Scientist: The target is a CheW-like domain-containing protein from Bacteroidota: MEKTKKPPMVSFSHFLEKFPVVELPITLAEEAHHAFSLKNDPLPALMIEQFILPLEVREVDDYTEFIPCMRIPDTQEFHAIIYWRAGLLNYQYTLACFTKKGELIDKRVIAGTFSDGQALTASVATIDEDWIISVVSGEAGAGQKLYDPSSSTAYQLELLPEGRIVNVSIE

The starting minibinder is: RDDRDSRRELARRFIEALANGRRTGHEEEAIEELAEFLREHFGGDGDPDRAIAIVRRFFNSFTDRHLARLARIFREEER

Here is the predicted structure of the unmutated complex.
């Protein structure tokens, strides 16, 4: 997608209004999207086309749902939104950061559930007041746990003041 | 080729099973039927209990708004 097309049908500020500011810390797990869906107004198709579809790496089919979730509070030089994407065997939260004019700075899938039909991997993300994103991922077992403790992994991301999302170095 | 048609049929069965099971209260039967389809077309030799767990996880993740939208889409495609 490229920004030299005709003016968008929907303004970036109206797009941002679909994403309420939510206090940190917050934990993003599968059940959280139900609350966002009930509380938040849905994204119109034109907003999805203009602001969401360019973020998606894979082609999006007609069966995919997008739910506007939240914005990160207290950002000064950018806007950071989180949305939920529900496919058939792939659900994810994506953090996406935009300039004040609506141009993408960075994006990252930070939590979700994925299956190839044989295995199920689940990730849960917690975003703290310092903009550290702690992700725990693992293969989910039949016992309804997010992960098998013996096979889980954990890592951290940091949201920088300029809107980039980086891995936290372990030194 | 075959897997693309299988993915489209999986989507159809997934949404019909979720919409019908949730509406009628027969969710467990819908989950088991969809898990059998998943095993036959995507997992082949997968563990039946694991296929059920996978389907159940995704079954619980669809919102009612999403299910209603998708049910409408499939009704319109069928006529």
């Amino acid at each position: 997608m490229e920004k030299t097309k005709k003016p968008p049908m929907v303004s970036f500020s109206h797009f941002l209004e679909k994403f309420p500011v939510v206090e940190l810390p917050i934990t993003l797990a599968e059940e959280a999207h139900h609350a966002f869906s009930l509380k938040n107004d849905p994204l119109p198709a034109l907003m999805i086309e203009q602001f969401i579809l360019p973020l998606e790496v894979r082609e999006v089919d007609d069966y995919t749902e997008f739910i506007p979730c939240m914005r990160i509070p207290d950002t000064q030089e950018f806007h950071a939104i989180i949305y939920w994407r529900a496919g058939l065997l792939n659900y994810q939260y994506t953090l996406a950061c935009f300039t004040k004019k609506g141009e993408l700075i960075d994006k990252r899938v930070i939590a979700g559930t994925f299956s190839d039909g044989q295995a199920l991997t689940a990730s849960v993300a917690t975003i703290d007041e310092d903009w550290i994103i702690s992700v725990v991922s693992g293969e989910a077992g039949a016992g309804q746990k997010l992960y098998d403790p013996s096979s889980s992994t954990a890592y951290q991301l940091e949201l920088l003041p300029e809107g980039r999302i980086v891995n936290v170095s372990i030194e | 080729r075959d897997d693309r048609d299988s993915r489209r049929e999986l989507a159809r069965r997934f949404i019909e099973a979720l919409a019908n099971g949730r509406r009628t209260g027969h969710e467990e039967e819908a989950i088991e039927e969809l898990a059998e389809f998943l095993r036959e077309h995507f997992g082949g030799d997968g563990d039946p209990d694991r296929a059920i767990a996978i389907v159940r996880r995704f079954f619980n993740s669809f919102t009612d708004r999403h299910l209603a939208r998708l049910a409408r889409i499939f009704r319109e495609e069928e006529r």

Every structure and outcome here is a model's prediction, not a laboratory measurement.

What happens with G43H in a binder loop and F58R in helix 3?

Colleague: Computed binding drops sharply, and no reliable pose emerges. G43 only grazes target Q118, but F58 lies against target L89, Y91, T113, S115 and L120. A charged arginine probably suits that largely hydrophobic patch poorly, though the swaps aren't separated.

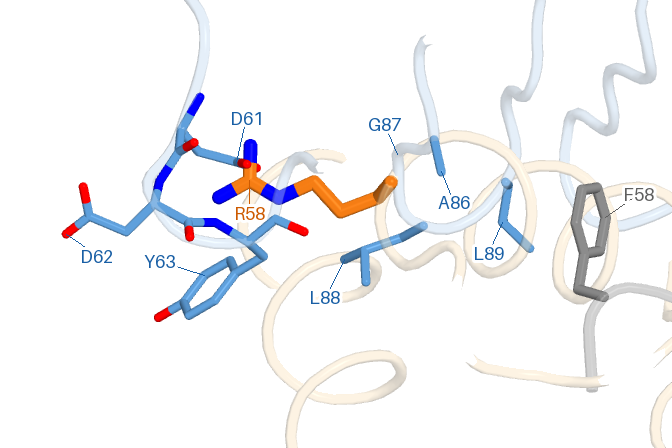
Binder F58R, overlaid on the earlier pose near target Y63, L88 and L89, with the old side chain gray, the new orange and target residues blue. These views use one predicted model apiece and draw its polar contacts as dashes; the discussion ignores those that don't recur across predictions.

Scientist: How about I54V in helix 3 with F74R in helix 4?

Colleague: It ranks about level with the start, which remains the running best. The smaller valine trades packing against target G117 and Q118 for glancing contacts, and R74 loses target Y63. New contacts from binder F62 to target A86 and binder T63 to target E65 may compensate.

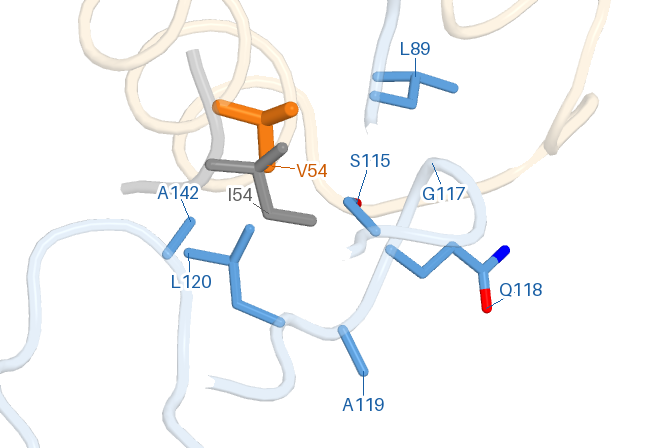
Binder I54V near target L89, G117 and Q118.

Scientist: And D45R in the loop, with F58Y?

Colleague: The calculation strongly disfavors it. D45 only brushes target Q118, and its swap reverses a charge, while tyrosine brings a hydroxyl into F58's hydrophobic site. With no dependable pose, either could be responsible.

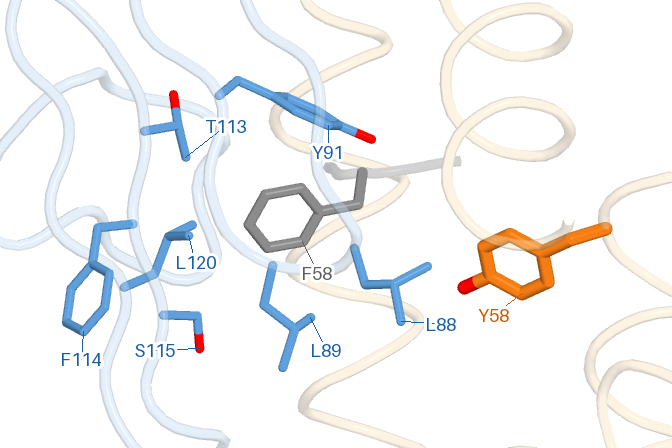
Binder F58Y, overlaid on the earlier pose near target L89, Y91 and L120.

Scientist: What if F58Y comes with R65H in helix 4?

Colleague: That scores below the start, and its placement is uncertain. R65 hydrogen-bonds to the backbone of target S37 and rests against target P42. The shorter histidine may not reach them.

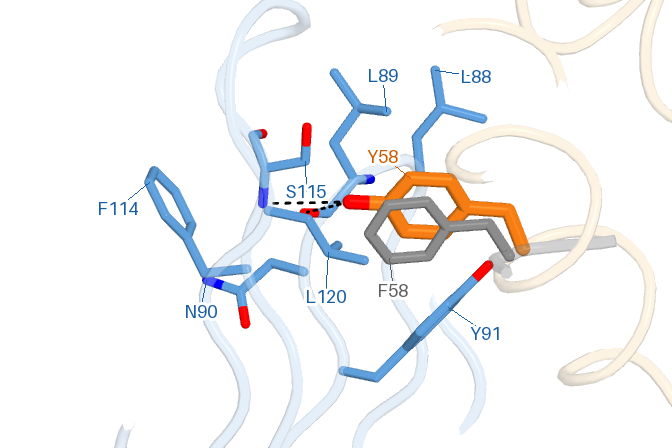
Binder F58Y near target L89, Y91 and L120.

Scientist: And F58Y with I54V?

Colleague: Computed binding goes down, again without a trustworthy pose. Valine was tolerated alongside F74R, so suspicion falls on the tyrosine, whose hydroxyl may be costly to bury.

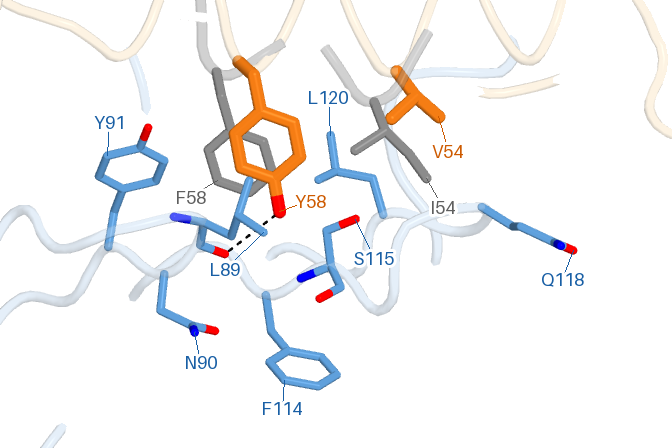
Binder F58Y and I54V near target L89, Y91 and Q118.

Scientist: What do F42Y in helix 2 and R57M in helix 3 do?

Colleague: The calculation favors the pair, making this the running best. F42 had no stable contact, whereas Y42 meets target G117. M57 gives up arginine's salt bridge to target E30 and lies against target T113, where a flexible nonpolar chain plausibly fits. Binder N60 also gains a hydrogen bond to target E31, though binder R50 loses one to target Q118. Neither swap can take sole credit.

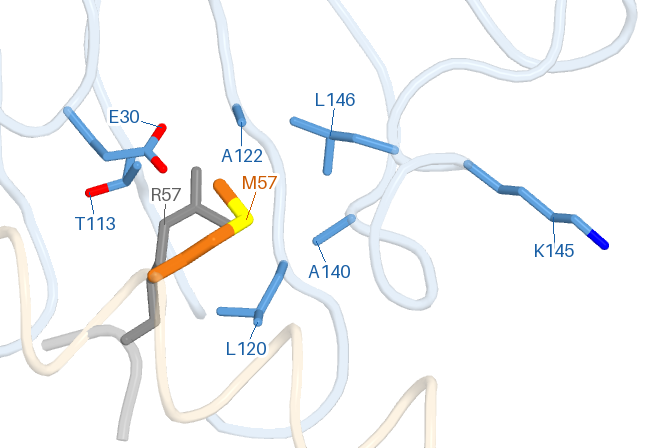
Binder R57M near target E30, T113 and L120.

Scientist: On that background, what about G46Y in the loop and N60E in helix 3?

Colleague: It ranks far worse, with no convincing pose. G46 has no lasting contact, while N60 bonds to target E31 and, through its backbone, to target H33 and H34. Glutamate could repel E31, and tyrosine could constrain the loop.

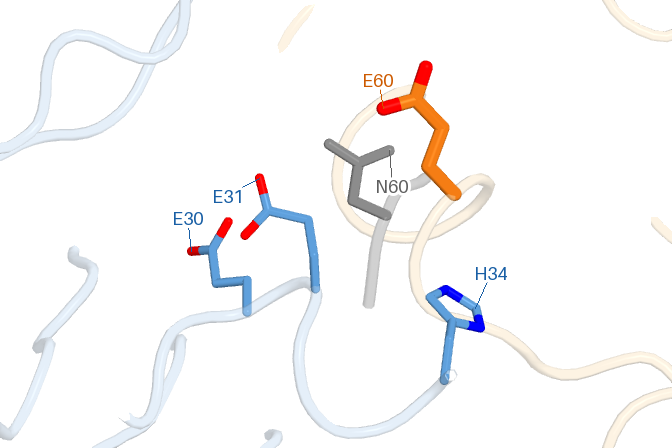
Binder N60E near target E30, E31 and H34.

Scientist: How does N60L fare with F74L?

Colleague: It scores below the running best. L60 keeps the backbone bond to target H34, but its nonpolar side chain cannot hydrogen-bond to target E31, which may matter. Position 74 skims target Y63 either way, and binder Y42 loses target G117.

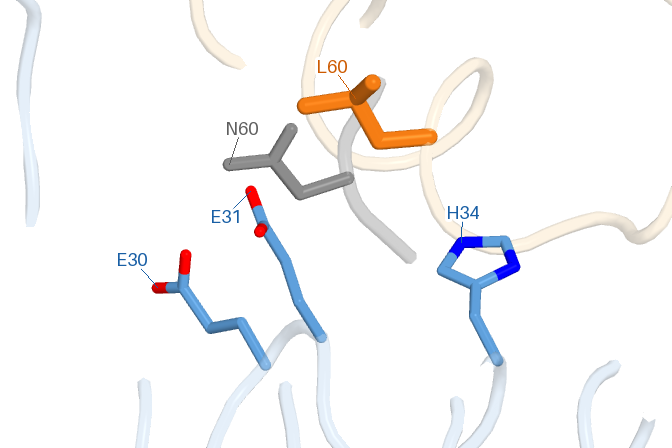
Binder N60L near target E30, E31 and H34.

Scientist: And L10I in helix 1, with D49T and R50Q in helix 3?

Colleague: Computed binding falls. Position 10 stays off the target, T49 takes up a faint contact with target A142, and Q50 is as marginal as R50 was. Elsewhere, binder Y42 loses target G117 and binder N60 loses its bond to target E31, so the cost may be indirect.

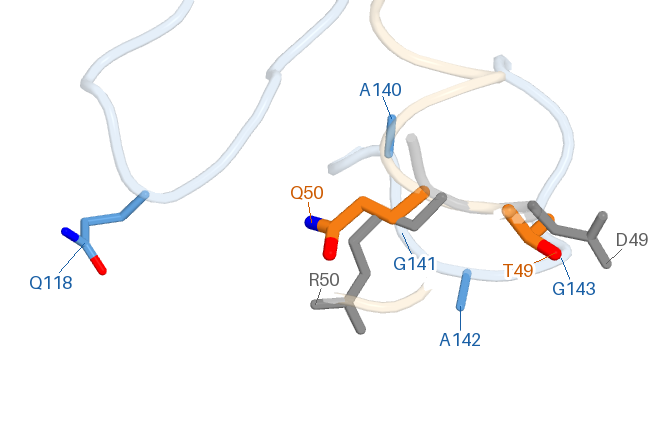
Binder R50Q and D49T near target Q118, A140 and A142, with the old binder overlaid on the new pose.

Scientist: What about I54V with S61P, both in helix 3?

Colleague: That design is heavily disfavored and has no reliable pose. I54 now sits against target L120, while S61 touches target Y91 and makes a backbone hydrogen bond to target H33. Proline lacks an amide hydrogen and restricts the backbone, so it may disrupt that arrangement.

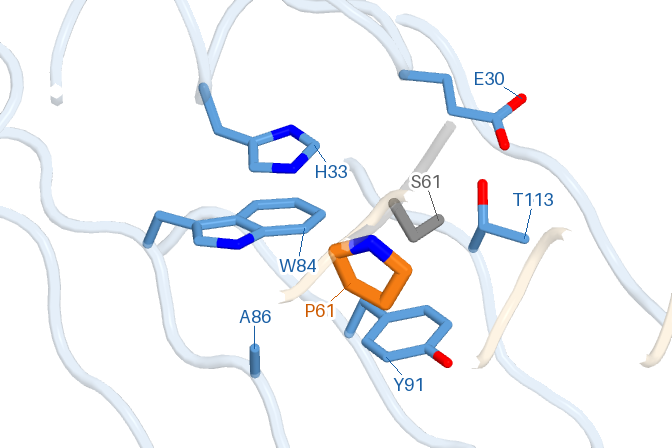
Binder S61P near target H33, W84 and Y91.

Scientist: Suppose I54M comes with R69L and E77I in helix 4?

Colleague: It scores far below the running best, and the model cannot place it with confidence. Methionine changes the shape facing target L120. R69 only grazes target D62 and E77 has no firm partner, so the old contacts don't single out a cause.

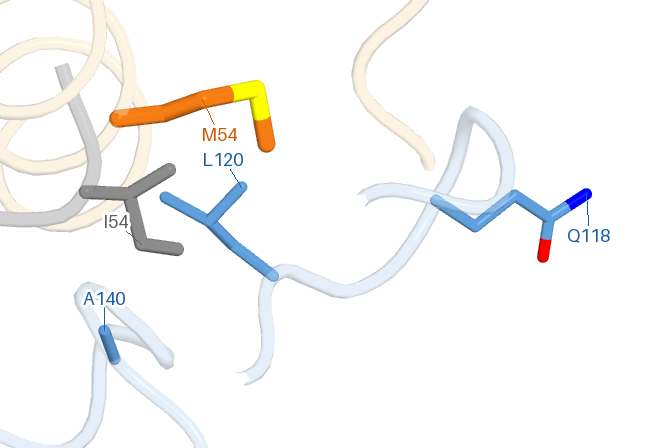
Binder I54M near target Q118, L120 and A140.

Scientist: And D49N, M57N and, in helix 4, H66F?

Colleague: The trio ranks worse. Position 49 stays out of contact. The polar N57 lies against target Y91 and L120, where methionine met target T113. F66 touches target Y63, T64 and E65 but forfeits histidine's hydrogen bond to the Y63 backbone. Both swaps may be poorer chemical matches, and binder Y42 also loses target G117.

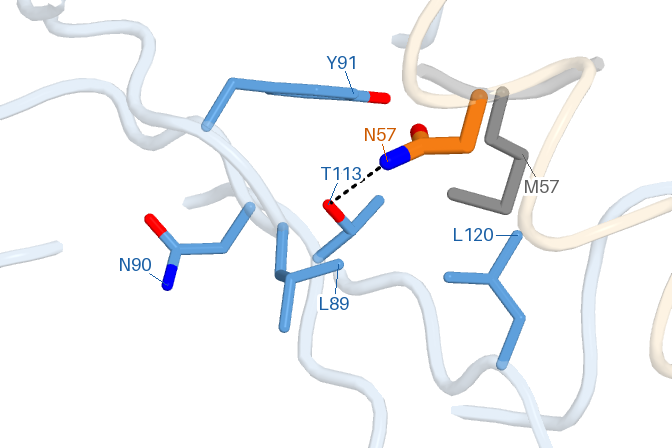
Binder M57N near target Y91, T113 and L120, with the old binder overlaid on the new pose.

Scientist: What comes of R8Y and A11M in helix 1, plus E77Q?

Colleague: Computed binding goes down. Y8 contacts target Y63 as arginine did, M11 presses on target L88 more than alanine did, and Q77 gains a hydrogen bond to target Y63. Binder N60 loses its bond to target E31, but the contacts don't clearly explain the decline.

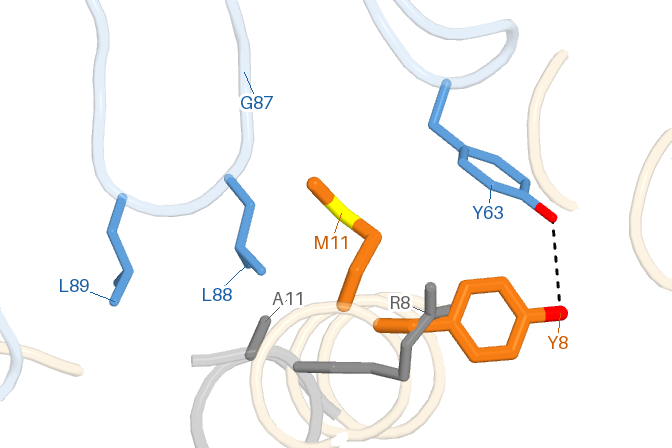
Binder A11M and R8Y near target Y63, L88 and L89.

Scientist: How about Y42L with F74A?

Colleague: The calculation strongly disfavors them, and the pose is unresolved. Both remove aromatic rings, one against target G117 and one just within reach of target Y63. The smaller side chains might weaken the interface or the binder's own packing.

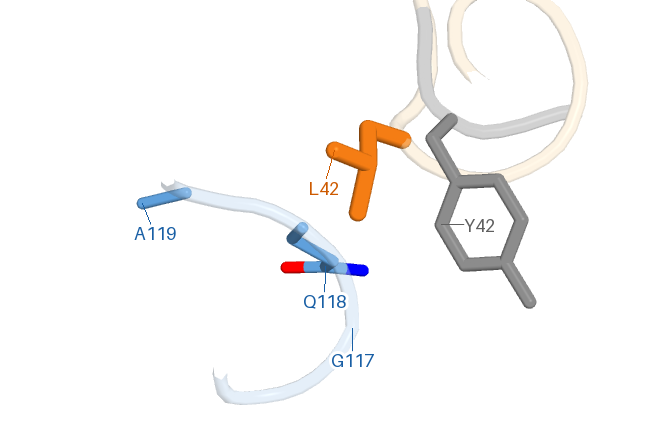
Binder Y42L, overlaid on the earlier pose near target G117, Q118 and A119.

Scientist: And R7K in helix 1 with I54V?

Colleague: It ranks much worse, with no credible pose. R7 only brushes target L88, and lysine keeps the charge. Valine may reach target L120 less well, but it was tolerated in an earlier design, so the size of this drop is unexplained.

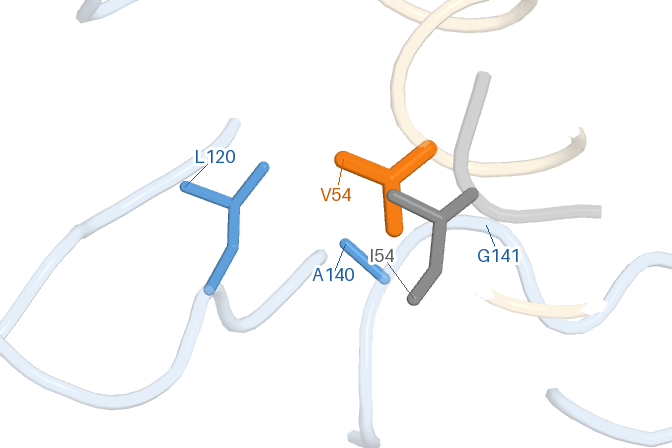
Binder I54V near target L120, A140 and G141.

Scientist: What about I15F in helix 1, together with G46Y and N60E?

Colleague: Computed binding goes up, and all three enter the running best. I15 had no stable contact, but F15 reaches target Y63, G87 and L88. Y46 lies along target G117 and Q118, hydrogen-bonding to the G117 backbone. E60 loses asparagine's hydrogen bonds and only grazes target H34. The same design without I15F ranked far worse, so phenylalanine makes the difference here, probably by anchoring helix 1 on a hydrophobic surface.

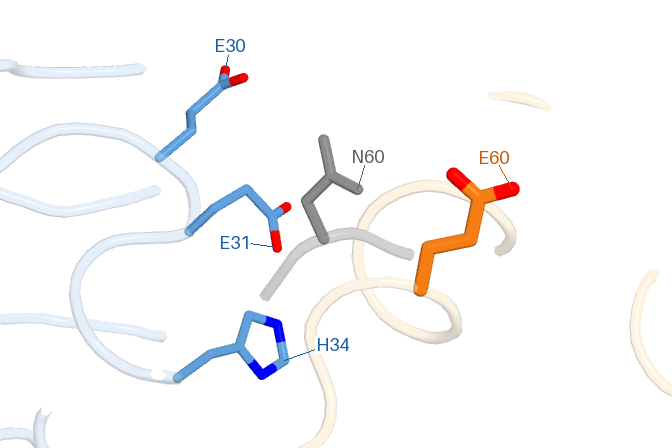
Binder N60E near target E30, E31 and H34.

Scientist: From there, what do R4Q in helix 1 and F58Y do?

Colleague: The design scores far below the running best. Q4 loses arginine's salt bridge to target E59. Y58 hydrogen-bonds to the backbone of target L89, but loses target F114 and S115 and the backbone bond to target Y91. Every design carrying F58Y ranks worse, which suggests the hydroxyl fits poorly, although it never appears alone.

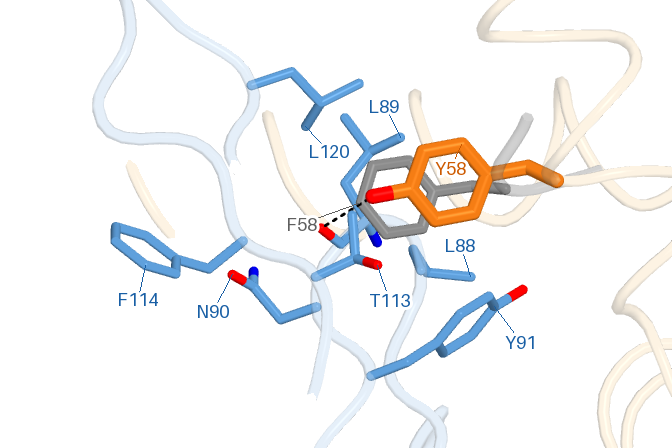
Binder F58Y near target L89, Y91 and F114.

Scientist: And S61G with F62M in the adjoining loop?

Colleague: The calculation favors this pair, and both are kept. G61 retains the backbone bond to target H33 while giving up contact with target Y91. M62 only skims target H34 and Y91, where phenylalanine leaned on Y91. Binder E60 gains a backbone bond to target H34, so less bulk and more flexibility may let this stretch settle closer.

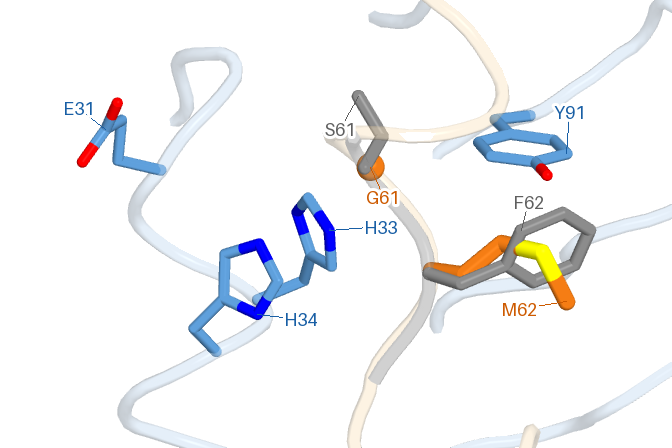
Binder S61G and F62M near target H33, H34 and Y91.

Scientist: Which design is best overall?

Colleague: That last one, carrying I15F, F42Y, G46Y, R57M, N60E, S61G and F62M. It ranks far better than the start, with a confidently predicted interface: RDDRDSRRELARRFFEALANGRRTGHEEEAIEELAEFLREHYGGDYDPDRAIAIVRMFFEGMTDRHLARLARIFREEER

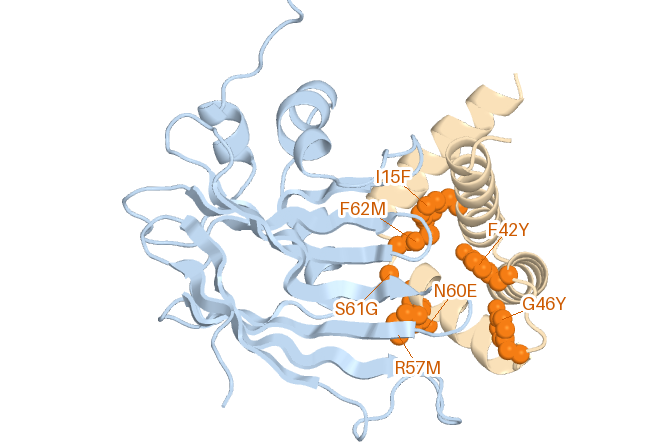
The final complex, with the target pale blue, the binder pale orange and side chains that differ from the start as orange spheres.

Scientist: So what does this target want from a binder?

Colleague: The predictions favor phenylalanine at binder 58, against target L89, Y91 and L120, with nonpolar I54 and M57 nearby. They favor another phenylalanine at binder 15, on target Y63 and L88, and tyrosines at binder 42 and 46 along the target's G117 loop. Binder 60 and 61 need backbones able to bond to target H34 and H33, with glycine accepted at 61. Around the edge, the favored design keeps polar side chains: binder R4 pairs with target E59, and binder R65, H66 and R69 bond to the target backbone.

The predictions argue against arginine or tyrosine at binder 58, proline at 61, and shrinking the aromatics at 42 and 74 together. Those swaps all came with others, so the warnings are inferences, and a swap disfavored in one combination can be tolerated in another, as G46Y and N60E are once F15 is present.